# Tuning a nanobody against the helices of a CsbD family protein

A helical surface that mixes polar and aromatic side chains poses a double problem: a binder must cover the greasy patches while replacing the hydrogen bonds that polar groups would otherwise make with water. This site, on a CsbD family protein from Chloroflexota, was such a surface. All structures and outcomes described here were predicted by computation, and none was measured.

Target sequence: MADHSLRDRIQGDWKQLSGSVHHEWSKLTRDDVGQIKGNVEILAGKIQERYSVTEAEASKQIEQWISTFQAYKAKQTNSDPSSES

Starting nanobody: QVQLVESGGGLVQPGGSLRLSCVDSRSLIEGSTSNWYRQAPGKERELVAALTILGNTYYADSVKGRFTISRDNAKNTVYLQMRDLKPEDTAVYYCNLRPIDDRAPDPWGQGTQVTVSS

The two are predicted to dock like this:
């Protein structure tokens, strides 16, 4: 079963992430990206279809990509002291 | 304030090779798509190569098979290896990072000049 925090992270941060989907997976069309709407299963399905890879490989790519986003966000939060008023 | 510094350009004969470097003082390369652009006099800036977070690459048709983009996260550096250089590759080359989130784009650096002439 896919990690619930992975699904929640993609769905909750989709506006931030959607712009990067096409840069990471350039075979996905603008229509493809628009259909995902933060649903990790739809993203995985589009990757499988456009790249002719297995579900396991698509899921692995998505997990690596989201892990990078989580590490990036954590780094930004720790290095932004202007959050206090 | 400049956060990306390009280097490695120079004058080279046709058929020669150069390796460009782009150093990021912020250590953001690992979480970003890395891009190389170039701009020749009188022409628009064009994307030459890209390296995604997952390691996928893109190349403009004019350079495919001759240029290779790579990165070294430990050195905070992106490279563009250029082989079989041609006069039409003459341009100022710029690097750019696109972080995985939708943050404001970095300002352009000074770039590095590549001149291919016999």
């Amino acid at each position: 079963m896919a990690d619930h925090s992975l699904r929640d992270r993609i769905q909750g941060d989709w506006k931030q992430l959607s712009g990067s989907v096409h840069h990471e997976w350039s075979k996905l069309t603008r229509d493809d990206v628009g259909q995902i709407k933060g649903n990790v299963e739809i993203l995985a399905g589009k990757i499988q279809e456009r790249y002719s890879v297995t579900e396991a490989e698509a899921s692995k790519q998505i997990e690596q990509w989201i892990s990078t986003f989580q590490a990036y966000k954590a780094k930004q939060t720790n290095s932004d002291p202007s959050s206090e008023s | 304030q400049v956060q990306l510094v390009e280097s490695g350009g120079g004058l080279v004969q046709p058929g020669g090779s150069l390796r460009l470097s782009c150093v990021d003082s912020r250590s953001l390369i690992e979480g970003s798509t890395s891009n190389w652009y170039r701009q020749a006099p009188g022409k628009e800036r064009e994307l030459v190569a890209a390296l995604t977070i997952l390691g996928n690459t893109y190349y403009a048709d004019s350079v495919k098979g001759r240029f290779t983009i790579s990165r070294d996260n430990a050195k905070n550096t992106v490279y563009l290896q250029m082989r079989d250089l041609k006069p039409e590759d003459t341009a100022v080359y710029y690097c750019n990072l696109r972080p995985i989130d939708d943050r404001a784009p970095d300002p352009w650096g000074q770039g590095t000049q590549v001149t291919v002439s016999s």

Numbering runs sequentially along each chain, without an antibody scheme. Initially, the binder's CDR2 residues Thr52, Ile53 and Leu54 hydrogen-bonded to target Glu24, while CDR3 lay against target His23, Trp65, Phe69 and Tyr72. Each candidate was built on and compared with the template, the best design up to that point. All mutations were in the binder.

## Candidate 1: p.Pro99Asp

In CDR3, p.Pro99Asp was predicted to destabilize the complex severely. Proline had rested against target Tyr72, whereas the mutant could not be placed reliably. Aspartate probably loosened the loop or put a poorly solvated charge beside the ring.

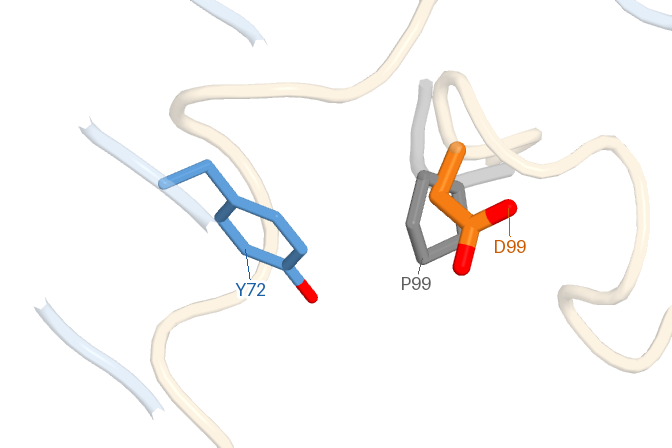
The p.Pro99Asp site, with the old side chain in gray, the new one in orange and target Tyr72 in blue. Throughout, dashed lines are the polar contacts of just the one model drawn; the text counts only contacts that most of the models share.

## Candidate 2: p.Asp101Tyr

The CDR3 mutation p.Asp101Tyr left predicted binding about the same and was not kept. Aspartate had touched and hydrogen-bonded to target Tyr72. Tyrosine lost that bond but spread across target Gln16, Phe69 and Tyr72, apparently an even trade.

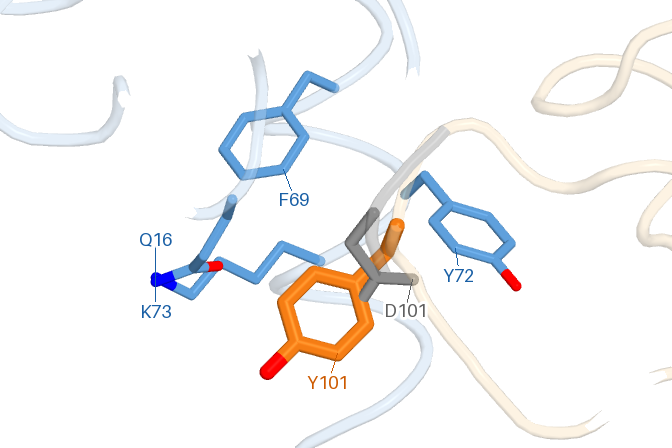
The p.Asp101Tyr site with target Gln16, Phe69, Tyr72 and Lys73.

## Candidate 3: p.Leu54Phe

In CDR2, p.Leu54Phe was expected to hurt badly. Leucine had nestled among target Glu24, Trp25, Gln61, Gln64 and Trp65, with its backbone bonded to Glu24. Phenylalanine gave no dependable binding geometry, suggesting that its rigid ring was too large for this niche.

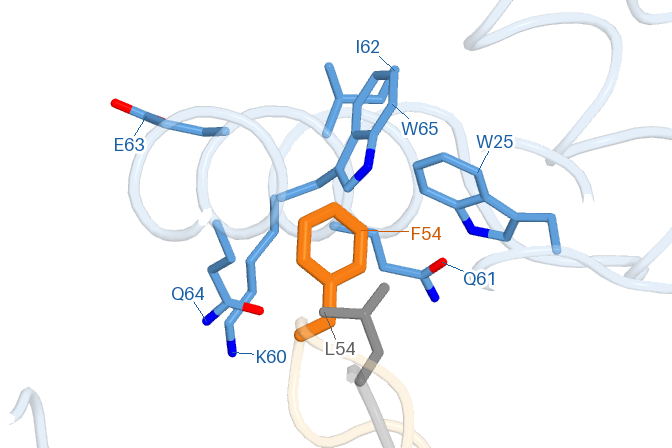
The p.Leu54Phe site with target Trp25, Gln61, Gln64 and Trp65.

## Candidate 4: p.Leu54Val

With p.Leu54Val, predicted stability hardly moved, and the template stayed. Valine lost leucine's contact with target Trp25 but retained the others, including the backbone bond. Binder Ile53 gained a backbone hydrogen bond to target Gln64, and binder Asp102 reached target Gly19, perhaps compensating for the shorter side chain.

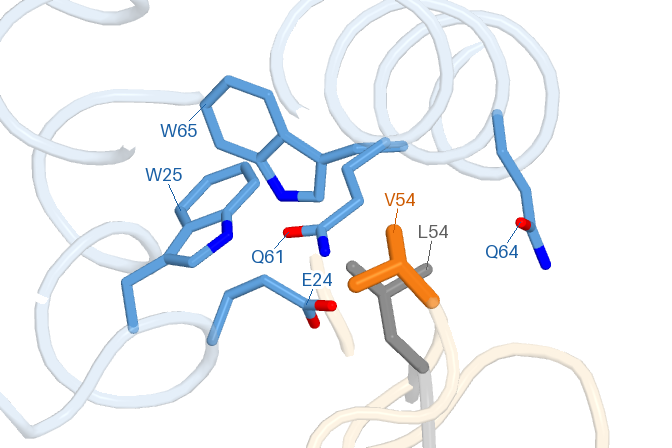
The p.Leu54Val site with target Glu24, Trp25, Gln61, Gln64 and Trp65.

## Candidate 5: p.Ile53Gly and p.Asp101Leu

Together, p.Ile53Gly and p.Asp101Leu were predicted to weaken binding greatly. No convincing complex emerged. Glycine removed the side chain that had leaned on target Thr68, and leucine removed the carboxylate beside target Tyr72. Either or both could have been responsible.

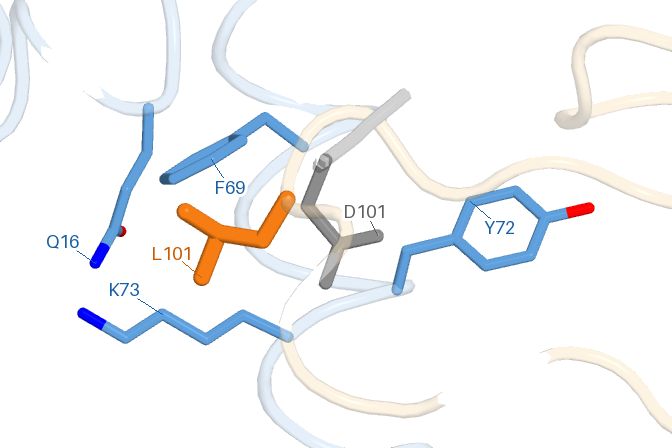
The p.Asp101Leu site with target Gln16, Phe69, Tyr72 and Lys73.

## Candidate 6: p.Leu54Pro

The mutation p.Leu54Pro was predicted to destabilize the complex sharply, leaving the nanobody's placement uncertain. Proline lacks an amide hydrogen and restricts the chain, so it may have disrupted the backbone bond that leucine had made to target Glu24.

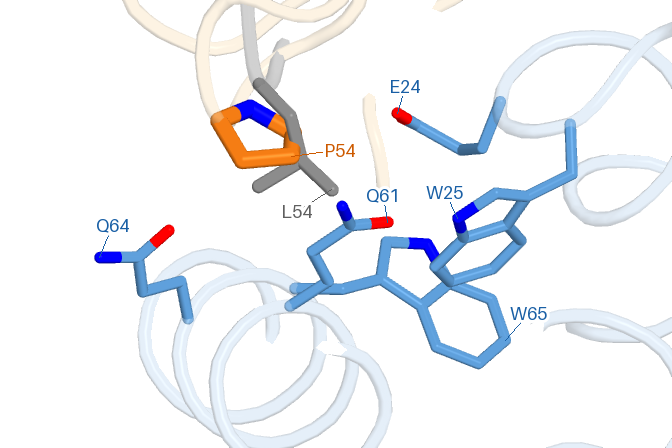
The p.Leu54Pro site with target Glu24, Trp25, Gln61, Gln64 and Trp65.

## Candidate 7: p.Ile53Tyr

Next door, p.Ile53Tyr was expected to hurt greatly. Isoleucine had touched target Thr68 while its backbone bonded to target Glu24. Tyrosine yielded no trustworthy arrangement, possibly because its bulk pushed CDR2 away from the glutamate.

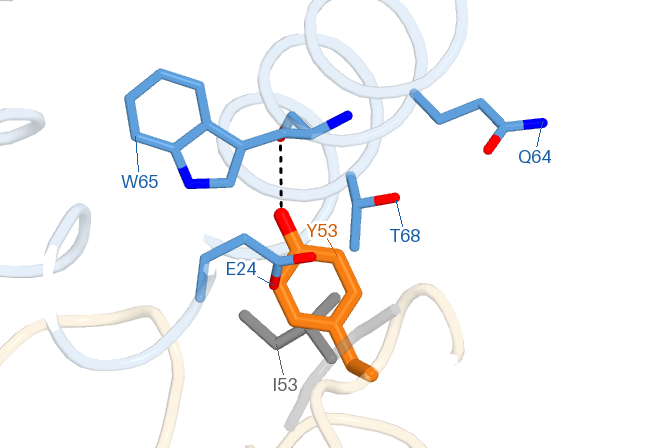
The p.Ile53Tyr site with target Glu24, Gln64, Trp65 and Thr68.

## Candidate 8: p.Thr52Tyr

Predicted binding weakened steeply with p.Thr52Tyr. Threonine had sat against target Glu24 and hydrogen-bonded to it, but the mutant found no reliable fit. Tyrosine carries its hydroxyl much farther from the backbone, probably too far to serve the same purpose.

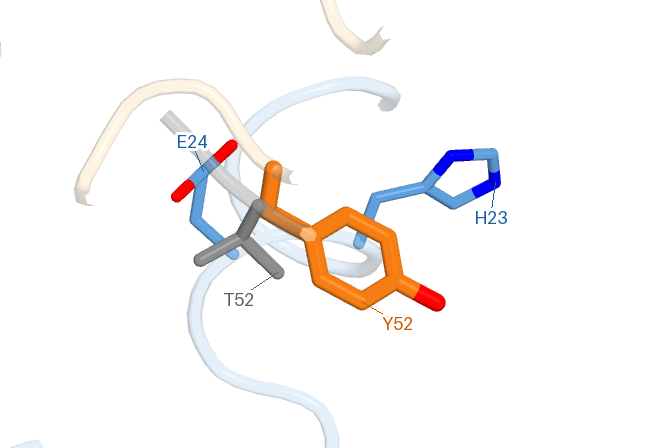
The p.Thr52Tyr site with target His23 and Glu24.

## Candidate 9: p.Tyr58Lys

At the edge of CDR2, p.Tyr58Lys was predicted to strengthen binding, and it entered the template. Tyrosine had made no lasting target contact, and lysine only grazed target Ser26. Over in CDR3, binder Asp102 settled against target Gln16 and gained hydrogen bonds to the backbones of target Gln16 and Ser18. The lysine's own contacts did not explain the improvement.

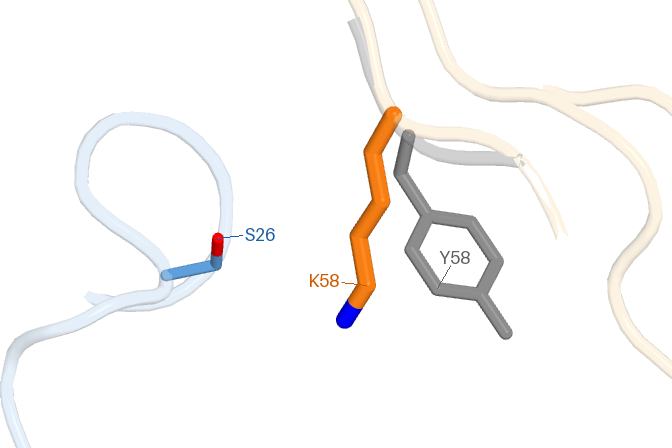
The p.Tyr58Lys site with target Ser26.

## Candidate 10: p.Gly31Val and p.Ile53Leu

Combining p.Gly31Val in CDR1 with p.Ile53Leu was expected neither to help nor to hurt, and neither was retained. Glycine had merely brushed target Thr68 and Tyr72, whereas valine pressed against both and against target Ala71 and Lys75. Leucine reproduced isoleucine's contacts.

Losses elsewhere may have cancelled the new packing. Binder Leu28 left target Tyr72, binder Asp101 left target Phe69, and binder Ile100 gave up its backbone bond to target Ser20, although it reached target Thr68.

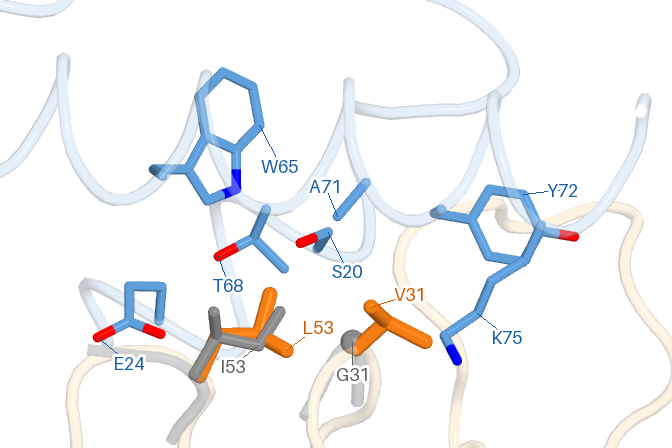
The p.Gly31Val and p.Ile53Leu sites with target Glu24, Thr68, Ala71, Tyr72 and Lys75.

## Candidate 11: p.Arg103Gln

The CDR3 mutation p.Arg103Gln made little difference to predicted binding and was dropped. Glutamine preserved the contact with target Gln16 and removed a positive charge near target Lys15. Any relief from repulsion may have been offset by lost hydrogen bonds, from binder Ser27 to target Lys75 and from binder Asp102 to target Ser18.

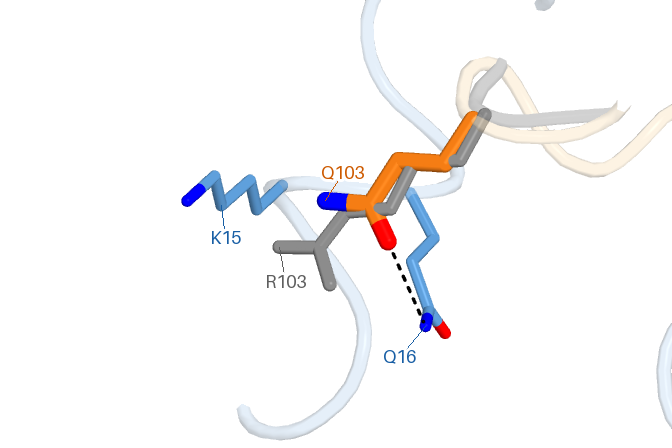
The p.Arg103Gln site with target Lys15 and Gln16.

## Candidate 12: p.Leu54Tyr

Introducing p.Leu54Tyr was predicted to destabilize the complex heavily. As with phenylalanine, no credible bound structure resulted, reinforcing the inference that leucine's niche by target Trp25 and Trp65 could not hold an aromatic ring.

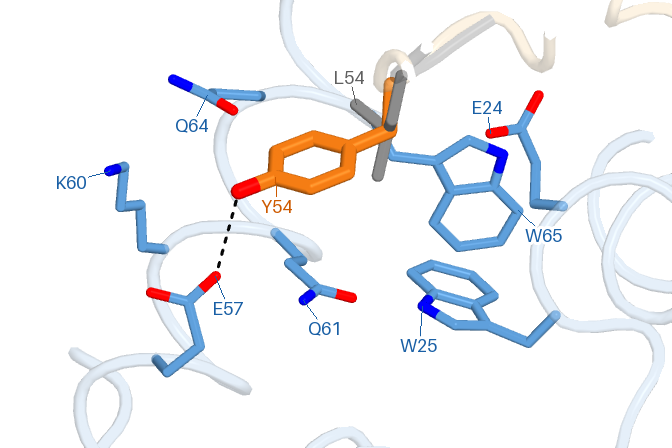
The p.Leu54Tyr site with target Glu24, Trp25, Gln61, Gln64 and Trp65.

## Candidate 13: p.Arg98His and p.Pro99Val

The CDR3 pair p.Arg98His and p.Pro99Val was predicted to stabilize the complex, and both were carried forward. Arginine had lain against target His23. Histidine did likewise, but also touched and hydrogen-bonded to target Ser20. Valine took over proline's contact with target Tyr72.

Binder Asp101 gained a hydrogen bond to target Tyr72, while binder Ile100 lost its contact with that ring and its backbone bond to target Ser20. The loop seemed to have reseated itself, but neither mutation could be credited alone.

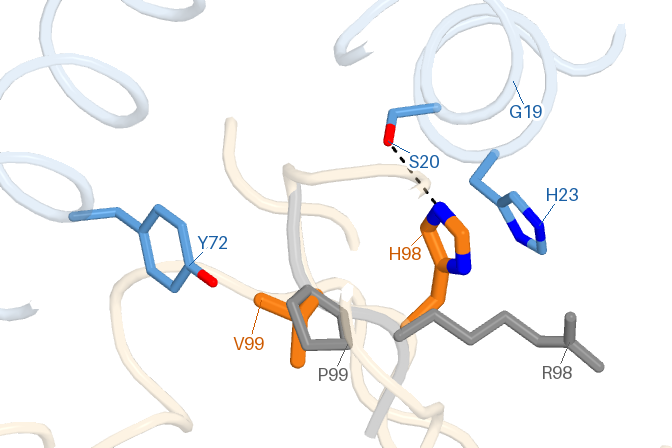
The p.Arg98His and p.Pro99Val sites with target Gly19, Ser20, His23 and Tyr72.

## Candidate 14: p.Ile100Pro

Further along CDR3, p.Ile100Pro was predicted to weaken binding drastically. Isoleucine had filled a hydrophobic patch of target Leu17, Trp65 and Phe69, whereas proline reached only target Ser20 and Phe69. Binder Ile53 picked up target Trp65, but binder Asp102 lost its bonds to the backbone of target Gln16, Ser18 and Gly19. Proline probably both underfilled the patch and bent the loop.

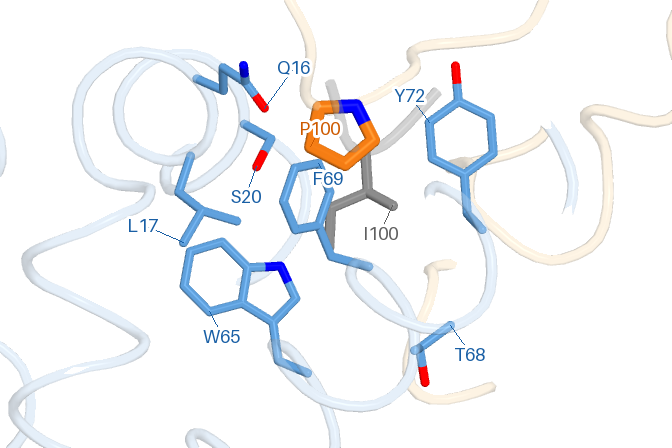
The p.Ile100Pro site with target Leu17, Ser20, Trp65 and Phe69.

## Candidate 15: p.Gly31Tyr

In CDR1, p.Gly31Tyr was expected to help, and it joined the template. Where glycine had scarcely reached target Thr68, tyrosine lay across target Ala71, Tyr72 and Lys75. Binder Leu28 also met target Lys75, though binder Asp101 left target Phe69.

A broad ring plausibly covered this stretch of helix well. Valine had reached these residues without a net benefit, but it came with another mutation and on an earlier template.

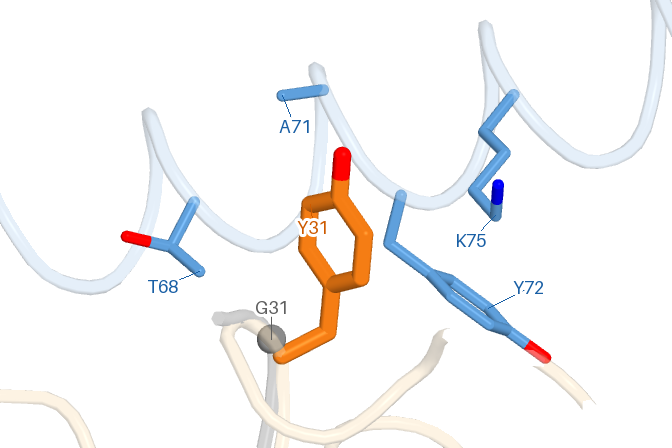
The p.Gly31Tyr site with target Thr68, Ala71, Tyr72 and Lys75.

## Candidate 16: p.Ile53Leu

On its own, p.Ile53Leu left predicted stability essentially unchanged and was not adopted. Leucine kept the backbone bond to target Glu24 and the contact with target Thr68, and added target Trp65. Binder Tyr31 also reached target Thr68. These extra contacts brought no evident advantage.

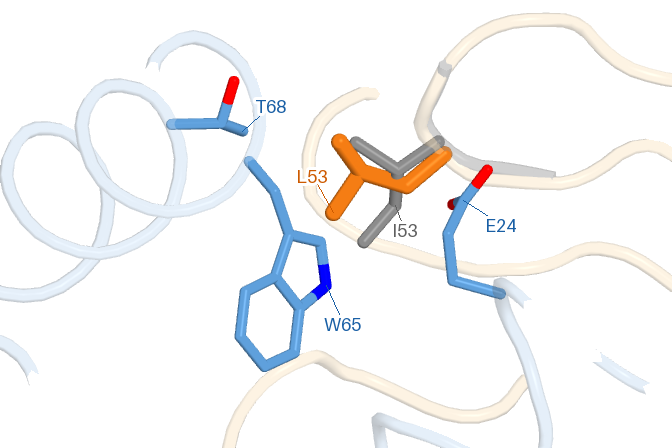
The p.Ile53Leu site with target Glu24, Trp65 and Thr68.

## Candidate 17: p.Thr52Tyr

On this template, p.Thr52Tyr was again predicted to weaken binding, though less severely than before. Tyrosine lay against target His23 and Glu24 but lacked threonine's hydrogen bond to the glutamate, and binder Ile100 slipped off target Leu17. Packing apparently could not replace the polar interaction.

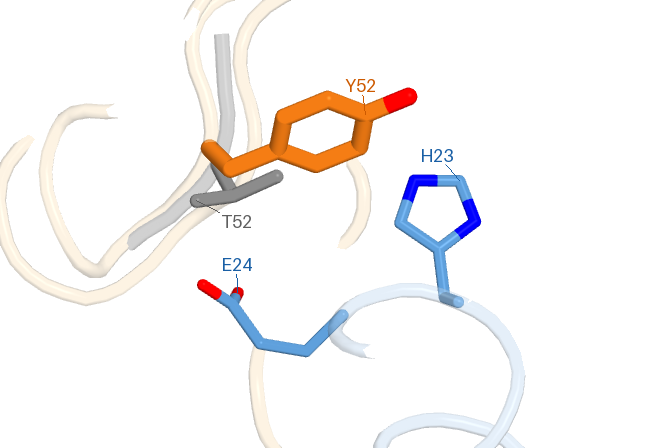
The p.Thr52Tyr site with target His23 and Glu24.

## Candidate 18: p.His98Leu

The mutation p.His98Leu was predicted to be roughly neutral, so histidine stayed. Leucine kept the contact with target His23 but lost both packing and hydrogen bonding to target Ser20. Binder Asp102 lost its bonds to the backbone of target Gln16, Ser18 and Gly19, while binder Arg103 gained a hydrogen bond to target Tyr72. The lost bonds therefore seemed dispensable or replaceable.

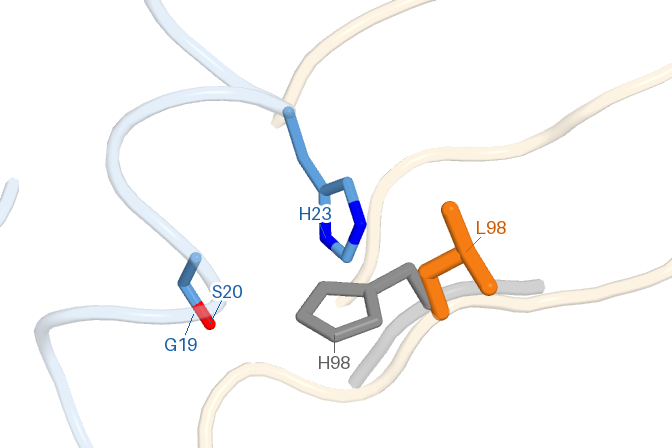
The p.His98Leu site with target Gly19, Ser20 and His23.

## The resulting design

The best design was candidate 15, carrying p.Gly31Tyr, p.Tyr58Lys, p.Arg98His and p.Pro99Val. It was predicted to bind far better than the starting nanobody, with moderate confidence in the modelled interface.

Final sequence: QVQLVESGGGLVQPGGSLRLSCVDSRSLIEYSTSNWYRQAPGKERELVAALTILGNTKYADSVKGRFTISRDNAKNTVYLQMRDLKPEDTAVYYCNLHVIDDRAPDPWGQGTQVTVSS

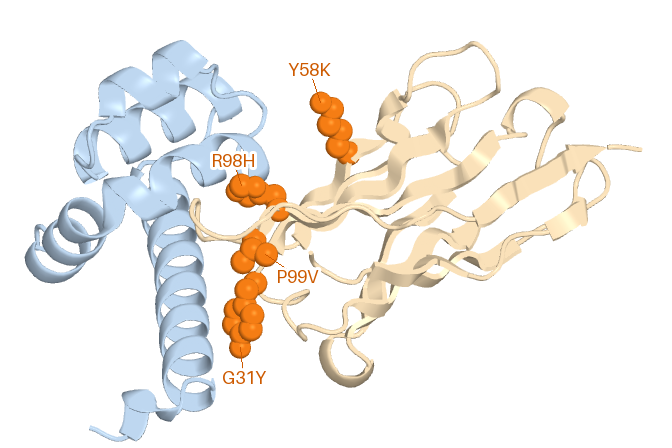
The whole final complex, with the target in pale blue, the binder in pale orange and the side chains that differ from the start as orange spheres.

## What this target wants from a binder

The predictions favored a compact CDR2 gathered around target Glu24. That meant a small hydrogen-bonding threonine at binder position 52, isoleucine or leucine at 53, and leucine or valine at 54, with the backbone free to bond to the glutamate.

In CDR3, they favored binder Ile100 on the patch formed by target Leu17, Trp65 and Phe69, alongside histidine or leucine at binder position 98 paired with valine at 99. Binder positions 101 and 103 tolerated tyrosine and glutamine, respectively. Binder Tyr31 usefully extended the interface over target Ala71, Tyr72 and Lys75, and binder Lys58 was favored for reasons that remained unclear.

The predictions argued against aromatic rings at binder positions 52 to 54, proline at 54 or 100, aspartate at 99, and glycine at 53 combined with leucine at 101.